Nanobody substitutions against a fowlpox virus lectin domain

The target is the C-type lectin domain of the putative C-type lectin protein FPV001/FPV260 from Fowlpox virus.

Target sequence: CPRDWISHNGICLLSTGEKVGFRQGIQKCEKLGSDMIGKSEEEMKALKNIWTGNDHSRFWVDNRAAASTFDPVNECAYGTRSSVSEVPKVLTSPCSVRRYLVCK

Starting nanobody, numbered sequentially along the chain: QVQLQESGGGLVQAGGSLRLSCKASGIDVSNYLMTWYRQAPGKERELVALILSRDKEGTVDSVKGRFTISRDNVQNTVYLEMNNLKPEDTAVYYCNADRPRQFQSYWGQGTQVTVSS

Structure prediction before any mutation:
């Protein structure tokens, strides 16, 4: 993995302490030569196994490919993390809300 | 205590150039993801440029080829060189320092850049 990235099961992740809007997050990952984390169970499990921060943190998730009527202003996907051993739940919120960013 | 101090903003004619500086104290910029943002009145704050390492740096498409981000580890300073400035570049420019995995993010106070036509 690149310097400062975390490796888990062949997945490289970078998490930030900065909270960003959804579009800023997409751009930031792209400029790091990466993509925003998706909703796959392997990606979420990799994040859970290396994430040591706030247990109820909310982070953006790139779910655009799954939506045929995606509203890029008002309906952006985000994950919620729990301290219990479970896959993070994916919900929707306005895209301008500032949330943590995870790049892959 | 961590402080980020932006400087180098001001009023400039369209087509002109400015160099913004973000001088850090209390952190080592070489260990941080350093990002320039800008915010114009009534608009969302937007990403301008970032640098994590020599091989991981870049600028957004709207400023690509006109702005360059760089880092001086001896001076503990990050620069944004802005060339061929346009009125749409008018904004307050902010420096952000983010340490991966540490949930720590620091902001400067911002520097005003005004580009007149």
């Amino acid at each position: 993995c690149p310097r400062d990235w975390i490796s888990h099961n062949g997945i490289c992740l970078l998490s930030t302490g900065e909270k960003v809007g959804f579009r800023q997050g997409i751009q930031k990952c792209e400029k790091l030569g990466s993509d925003m984390i998706g909703k796959s169970e392997e990606e979420m499990k990799a994040l859970k196994n290396i994430w040591t921060g706030n247990d109820h943190s909310r982070f953006w998730v790139d779910n655009r490919a799954a939506a045929s009527t995606f509203d890029p202003v008002n309906e952006c996907a985000y994950g919620t993390r729990s301290s219990v051993s479970e896959v993070p739940k994916v919900l929707t919120s306005p895209c301008s809300v500032r949330r943590y960013l995870v790049c892959k | 205590q961590v402080q980020l101090q932006e400087s180098g903003g001001g009023l400039v004619q369209a087509g002109g150039s400015l160099r913004l500086s973000c001088k850090a104290s209390g952190i080592d910029v070489s260990n941080y993801l350093m990002t320039w943002y800008r915010q114009a009145p009534g608009k969302e704050r937007e990403l301008v440029a970032l640098i994590l390492s020599r091989d991981k740096e870049g600028t957004v498409d709207s400023v690509k080829g006109r702005f360059t981000i760089s880092r001086d580890n001896v001076q503990n300073t990050v620069y944004l060189e802005m060339n061929n400035l346009k009125p749409e570049d008018t904004a307050v420019y902010y420096c952000n320092a983010d340490r991966p995995r540490q949930f720590q993010s620091y902001w400067g106070q911002g520097t005003q850049v005004t580009v007149s036509s």

Every structure and outcome here is predicted by computation, not measured.

What does Q to K at position 104 do to the starting binder, whose CDR3 glutamine only grazes target G17? The substitution is predicted to be helpful, and this variant becomes the incumbent, the best design so far. Lysine also just brushes G17, so the contacts leave the gain unexplained.

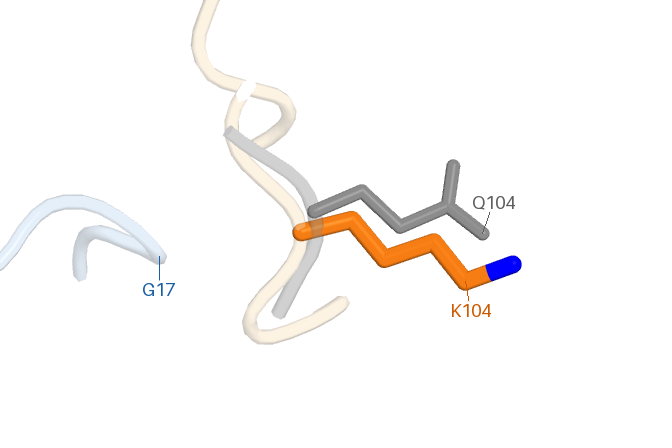
Q to K at position 104 beside target G17, with the old side chain gray, the new one orange and target residues blue. The close-ups each come from a single predicted structure, whose polar contacts are dashed; only those that persist from model to model count as bonds in the text.

How does L to W at position 33 fare, where the CDR1 leucine packs against K28 and L32 on a target helix? The modelled interface deteriorates sharply. No reliable pose emerges, perhaps because the indole is too bulky for the space leucine fills.

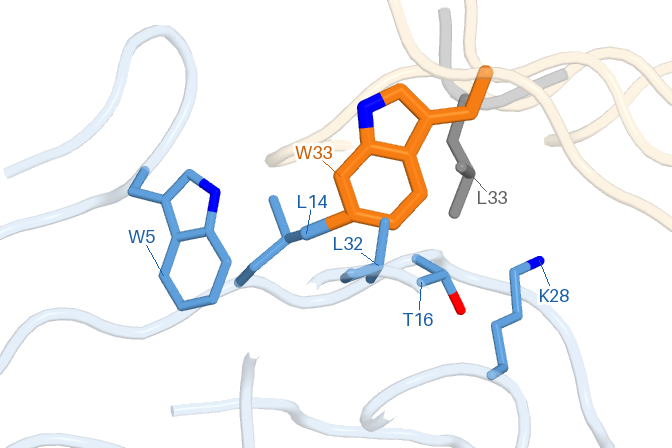
L to W at position 33, with target W5, K28 and L32.

What follows from T to D at position 35, whose CDR1 threonine hydrogen-bonds to target K28? It is predicted to be very harmful, leaving the binder's placement uncertain. Aspartate might seem a natural partner for lysine, but target E18 is also nearby and may repel it.

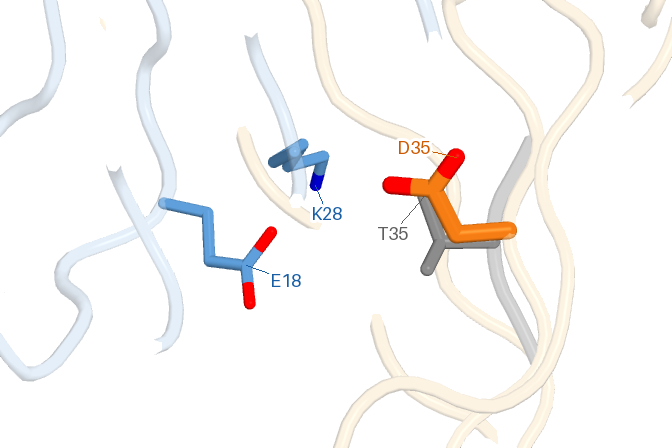
T to D at position 35, overlaid on the earlier pose, with target E18 and K28.

What about L to P at position 50, a CDR2 leucine resting on target K28, K31 and L32? The modelled interface deteriorates greatly, with no dependable pose. Proline lacks leucine's reach and may also distort the binder's backbone.

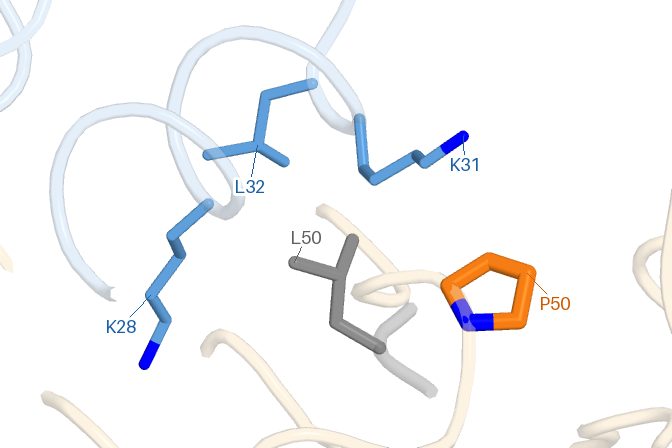
L to P at position 50, overlaid on the earlier pose, with target K28, K31 and L32.

In CDR1, what does N to S at position 31 do, given that the incumbent's asparagine hydrogen-bonds to target R3? This is predicted to be harmful. Serine, probably too short, makes no lasting contact. New packing of binder F103 on target S15 and binder S105 on target G17 apparently does not compensate.

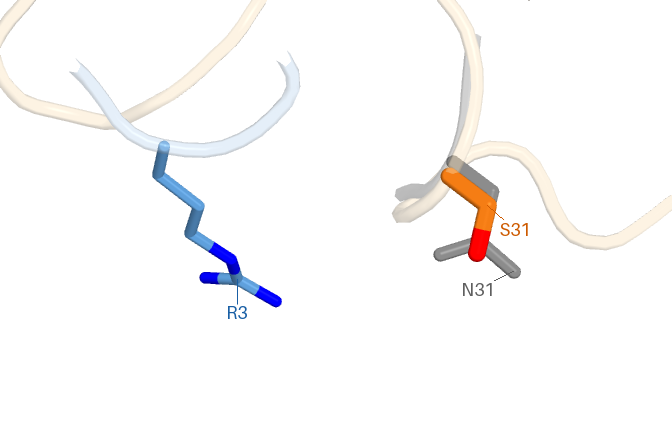
N to S at position 31, with target R3.

What happens with L to G at position 50, where leucine covers target K28, K31 and L32? The variant is predicted to be very harmful and cannot be placed with confidence. Removing the side chain probably leaves a gap against the helix.

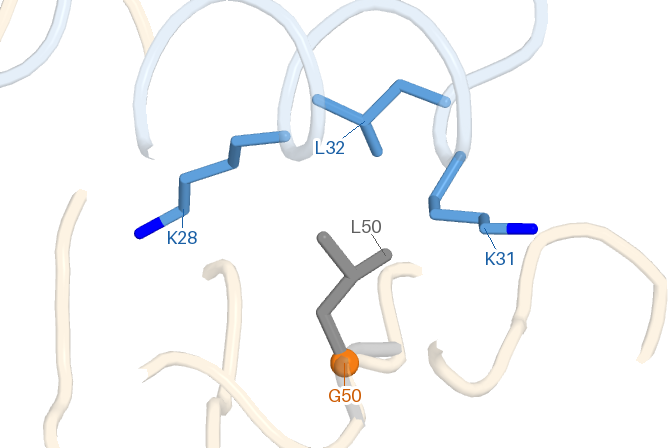
L to G at position 50, overlaid on the earlier pose, with target K28, K31 and L32.

How does T to R at position 35 affect a site that hydrogen-bonds to target K28? The modelled interface deteriorates severely. The pose is unresolved, plausibly because arginine crowds the site and brings positive charge close to the lysine.

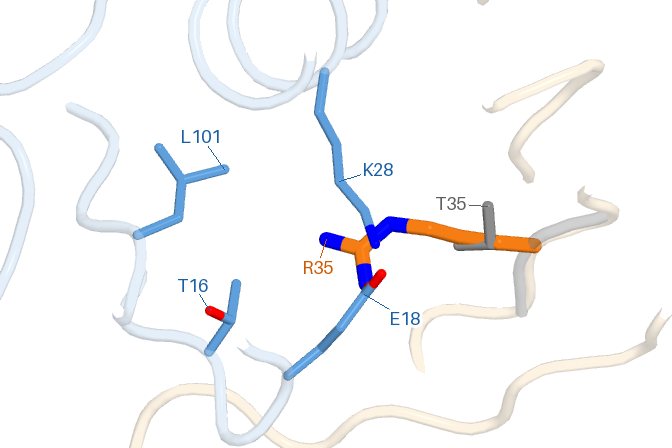
T to R at position 35, overlaid on the earlier pose, with target T16, E18 and K28.

And T to S at position 35, replacing the same partner of target K28? This too is predicted to be very harmful, with no trustworthy pose. Serine retains a hydroxyl, so threonine's methyl group may matter for filling space or orienting the hydrogen bond.

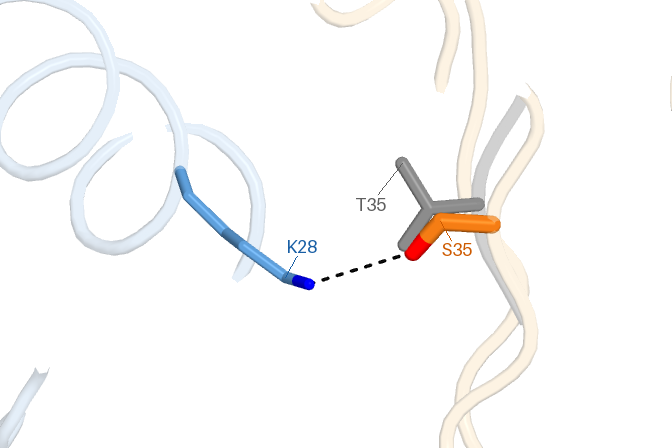
T to S at position 35, with target K28.

What comes of F to V at position 103, where the CDR3 ring packs against target W51 and Y100? The modelled interface deteriorates badly, and the binding arrangement becomes unclear. Short, branched valine may be unable to reach this aromatic patch.

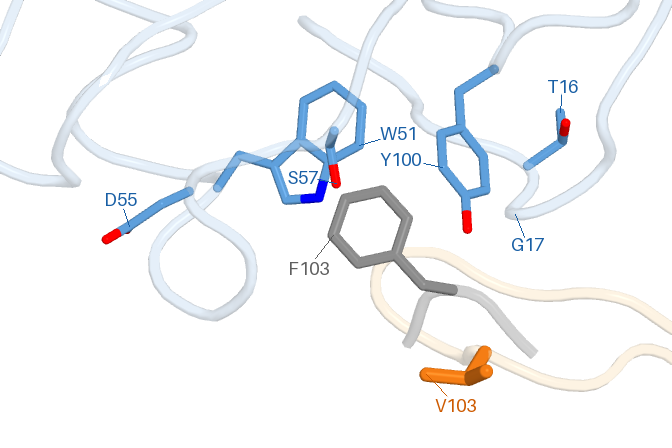
F to V at position 103, with target W51, S57 and Y100.

Where does L to M at position 50 lead, at the contact with target K28, K31 and L32? It is predicted to be harmful, though less so than proline or glycine, and the pose is again uncertain. Methionine preserves hydrophobic bulk, but its flexible, unbranched chain may fit less snugly.

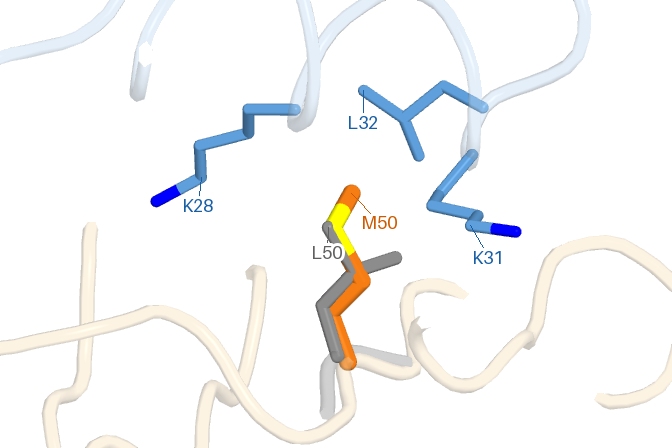
L to M at position 50, with target K28, K31 and L32.

What is the effect of G to Q at position 58, a CDR2 glycine with no persistent target contact? The modelled interface deteriorates steeply. No convincing pose forms, possibly because glutamine needs more room than exists near target K31.

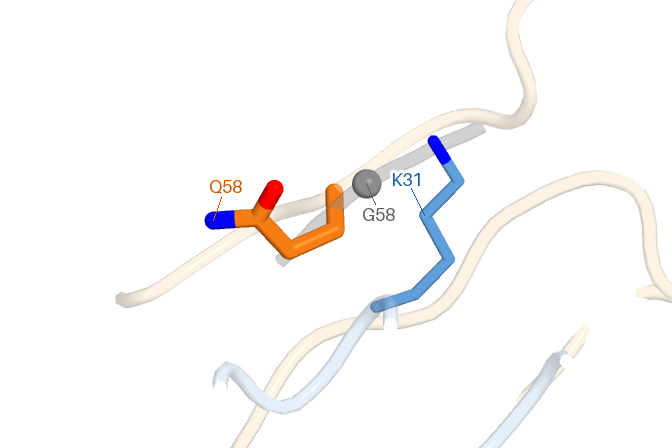
G to Q at position 58, with target K31.

How does G to S at position 58 turn out, starting from that same non-contacting glycine? The modelled interface improves, and the variant takes over as incumbent. Serine packs against target K31, although binder K56 loses its packing and hydrogen bond with target L32. A small side chain seems to fit where a long one cannot.

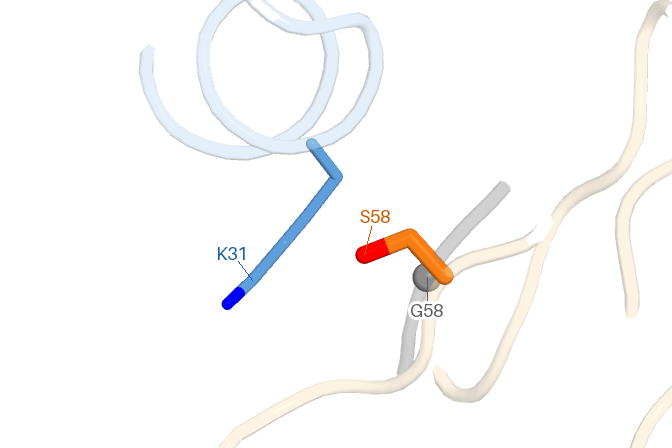
G to S at position 58, with target K31.

What does R to H at position 101 change, where the CDR3 arginine packs on target I6 and hydrogen-bonds to target S15 through backbone atoms? It is predicted to be helpful and is carried into the incumbent. Histidine keeps the I6 packing and the backbone pairing with S15, and adds packing on target L14 and side-chain hydrogen bonds to S15 and the backbone of target D4. Its compact polar ring probably suits a site that offers both hydrophobic surface and hydrogen-bond partners.

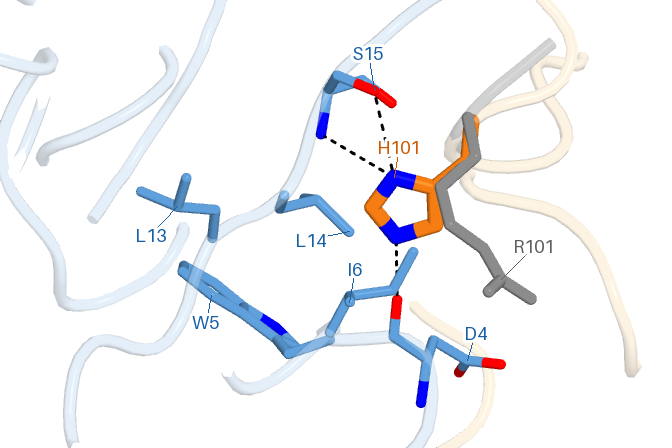
R to H at position 101, with target D4, I6, L14 and S15.

What results from L to K at position 33, the leucine lying against target K28 and L32? The substitution is predicted to be very harmful, and no pose is well supported. It likely trades hydrophobic packing for repulsion from K28.

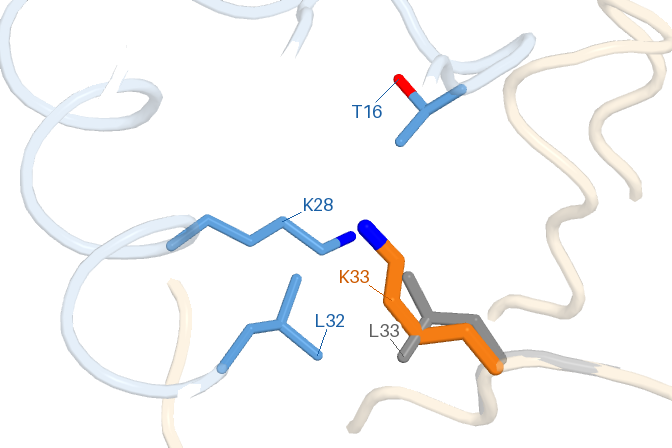
L to K at position 33, overlaid on the earlier pose, with target K28 and L32.

How does H to I at position 101 compare, given histidine's contacts with target D4, I6, L14 and S15? The modelled interface deteriorates markedly. Isoleucine keeps the I6 packing and backbone pairing with S15, but loses L14 and all the side-chain hydrogen bonds. Hydrophobicity alone appears insufficient here.

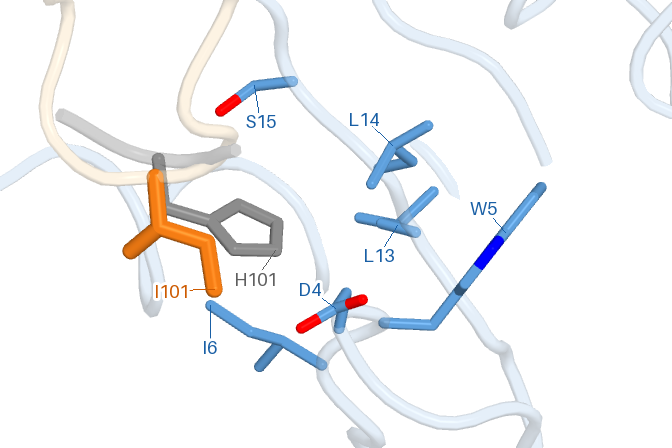
H to I at position 101, with target D4, I6, L14 and S15.

What about L to G at position 52, whose CDR2 leucine leans on target L32? The prediction is that it is harmful. Glycine makes no steady contact, so the lost leucine-to-leucine packing is the likely cause.

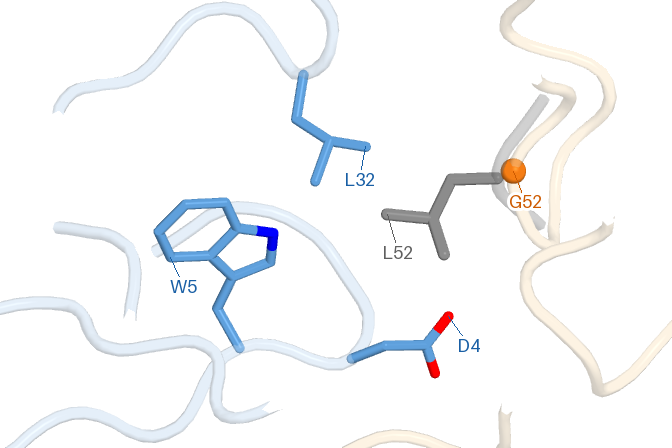
L to G at position 52, with target D4, W5 and L32.

What does L to K at position 50 do to the packing on target K28, K31 and L32? The modelled interface deteriorates drastically, leaving the pose in doubt. Leucine can lie along the hydrocarbon stems of those lysines, whereas another lysine probably repels their charged tips.

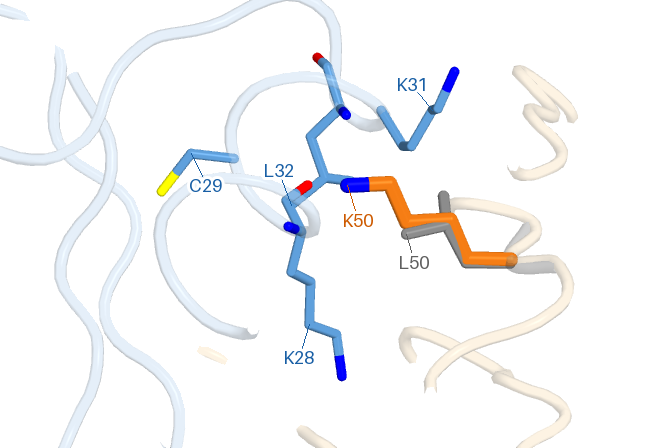
L to K at position 50, overlaid on the earlier pose, with target K28, K31 and L32.

How does F to Q at position 103 fare, now that the incumbent's ring touches target W51, N54 and Y100? It is predicted to be harmless, with no clear gain, so the incumbent stays. Glutamine keeps Y100 and hydrogen-bonds to target S57, which may offset the lost packing.

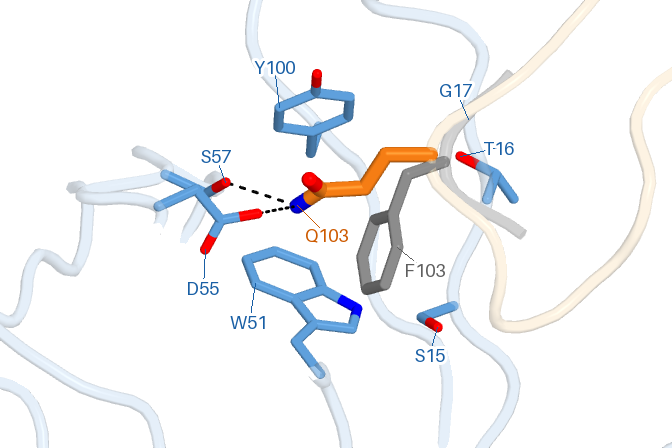
F to Q at position 103, with target W51, S57 and Y100.

And F to M at position 103, replacing the same ring against target W51, N54 and Y100? The modelled interface holds roughly steady, and the substitution is not kept. Methionine still packs on W51 and Y100. Reach may matter more than aromaticity here, although valine was tried on an earlier incumbent.

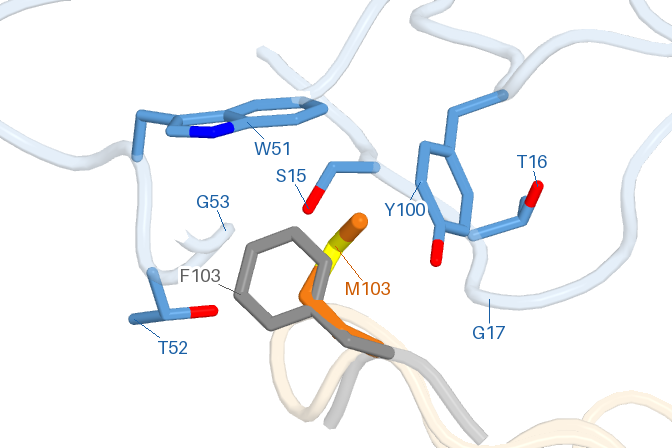
F to M at position 103, with target W51, G53 and Y100.

The best design combines Q to K at position 104, G to S at position 58 and R to H at position 101. Its modelled interface improves greatly on the start, though the predicted structure of that interface is only moderately confident.

Final sequence: QVQLQESGGGLVQAGGSLRLSCKASGIDVSNYLMTWYRQAPGKERELVALILSRDKESTVDSVKGRFTISRDNVQNTVYLEMNNLKPEDTAVYYCNADRPHQFKSYWGQGTQVTVSS

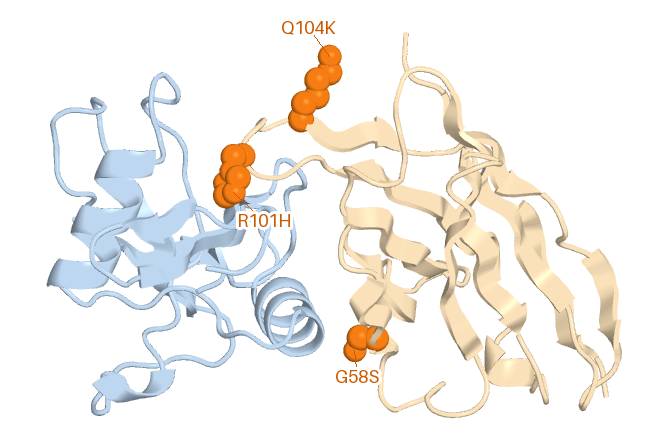
The whole final complex, with the target pale blue, the binder pale orange and side chains that differ from the start as orange spheres.

Against the target helix bearing K28, K31 and L32, the predictions favor leucines at binder positions 33, 50 and 52, threonine at 35 and a small serine at 58. Binder Y37 hydrogen-bonds to target E18 and K28, and binder D61 forms a salt bridge with target K31, but neither was varied.

Elsewhere on the binder, they favor histidine at 101 for packing and hydrogen bonding around target S15, and a side chain at 103 long enough to reach target Y100. Asparagine is preferred to serine at 31, and lysine to glutamine at 104.

They disfavor added charge at 33, 35 or 50, extra bulk at 33, a long side chain at 58, isoleucine at 101 and valine at 103. They also argue against trimming or reshaping the side chains that meet the helix, where even serine for threonine or methionine for leucine is predicted to be harmful.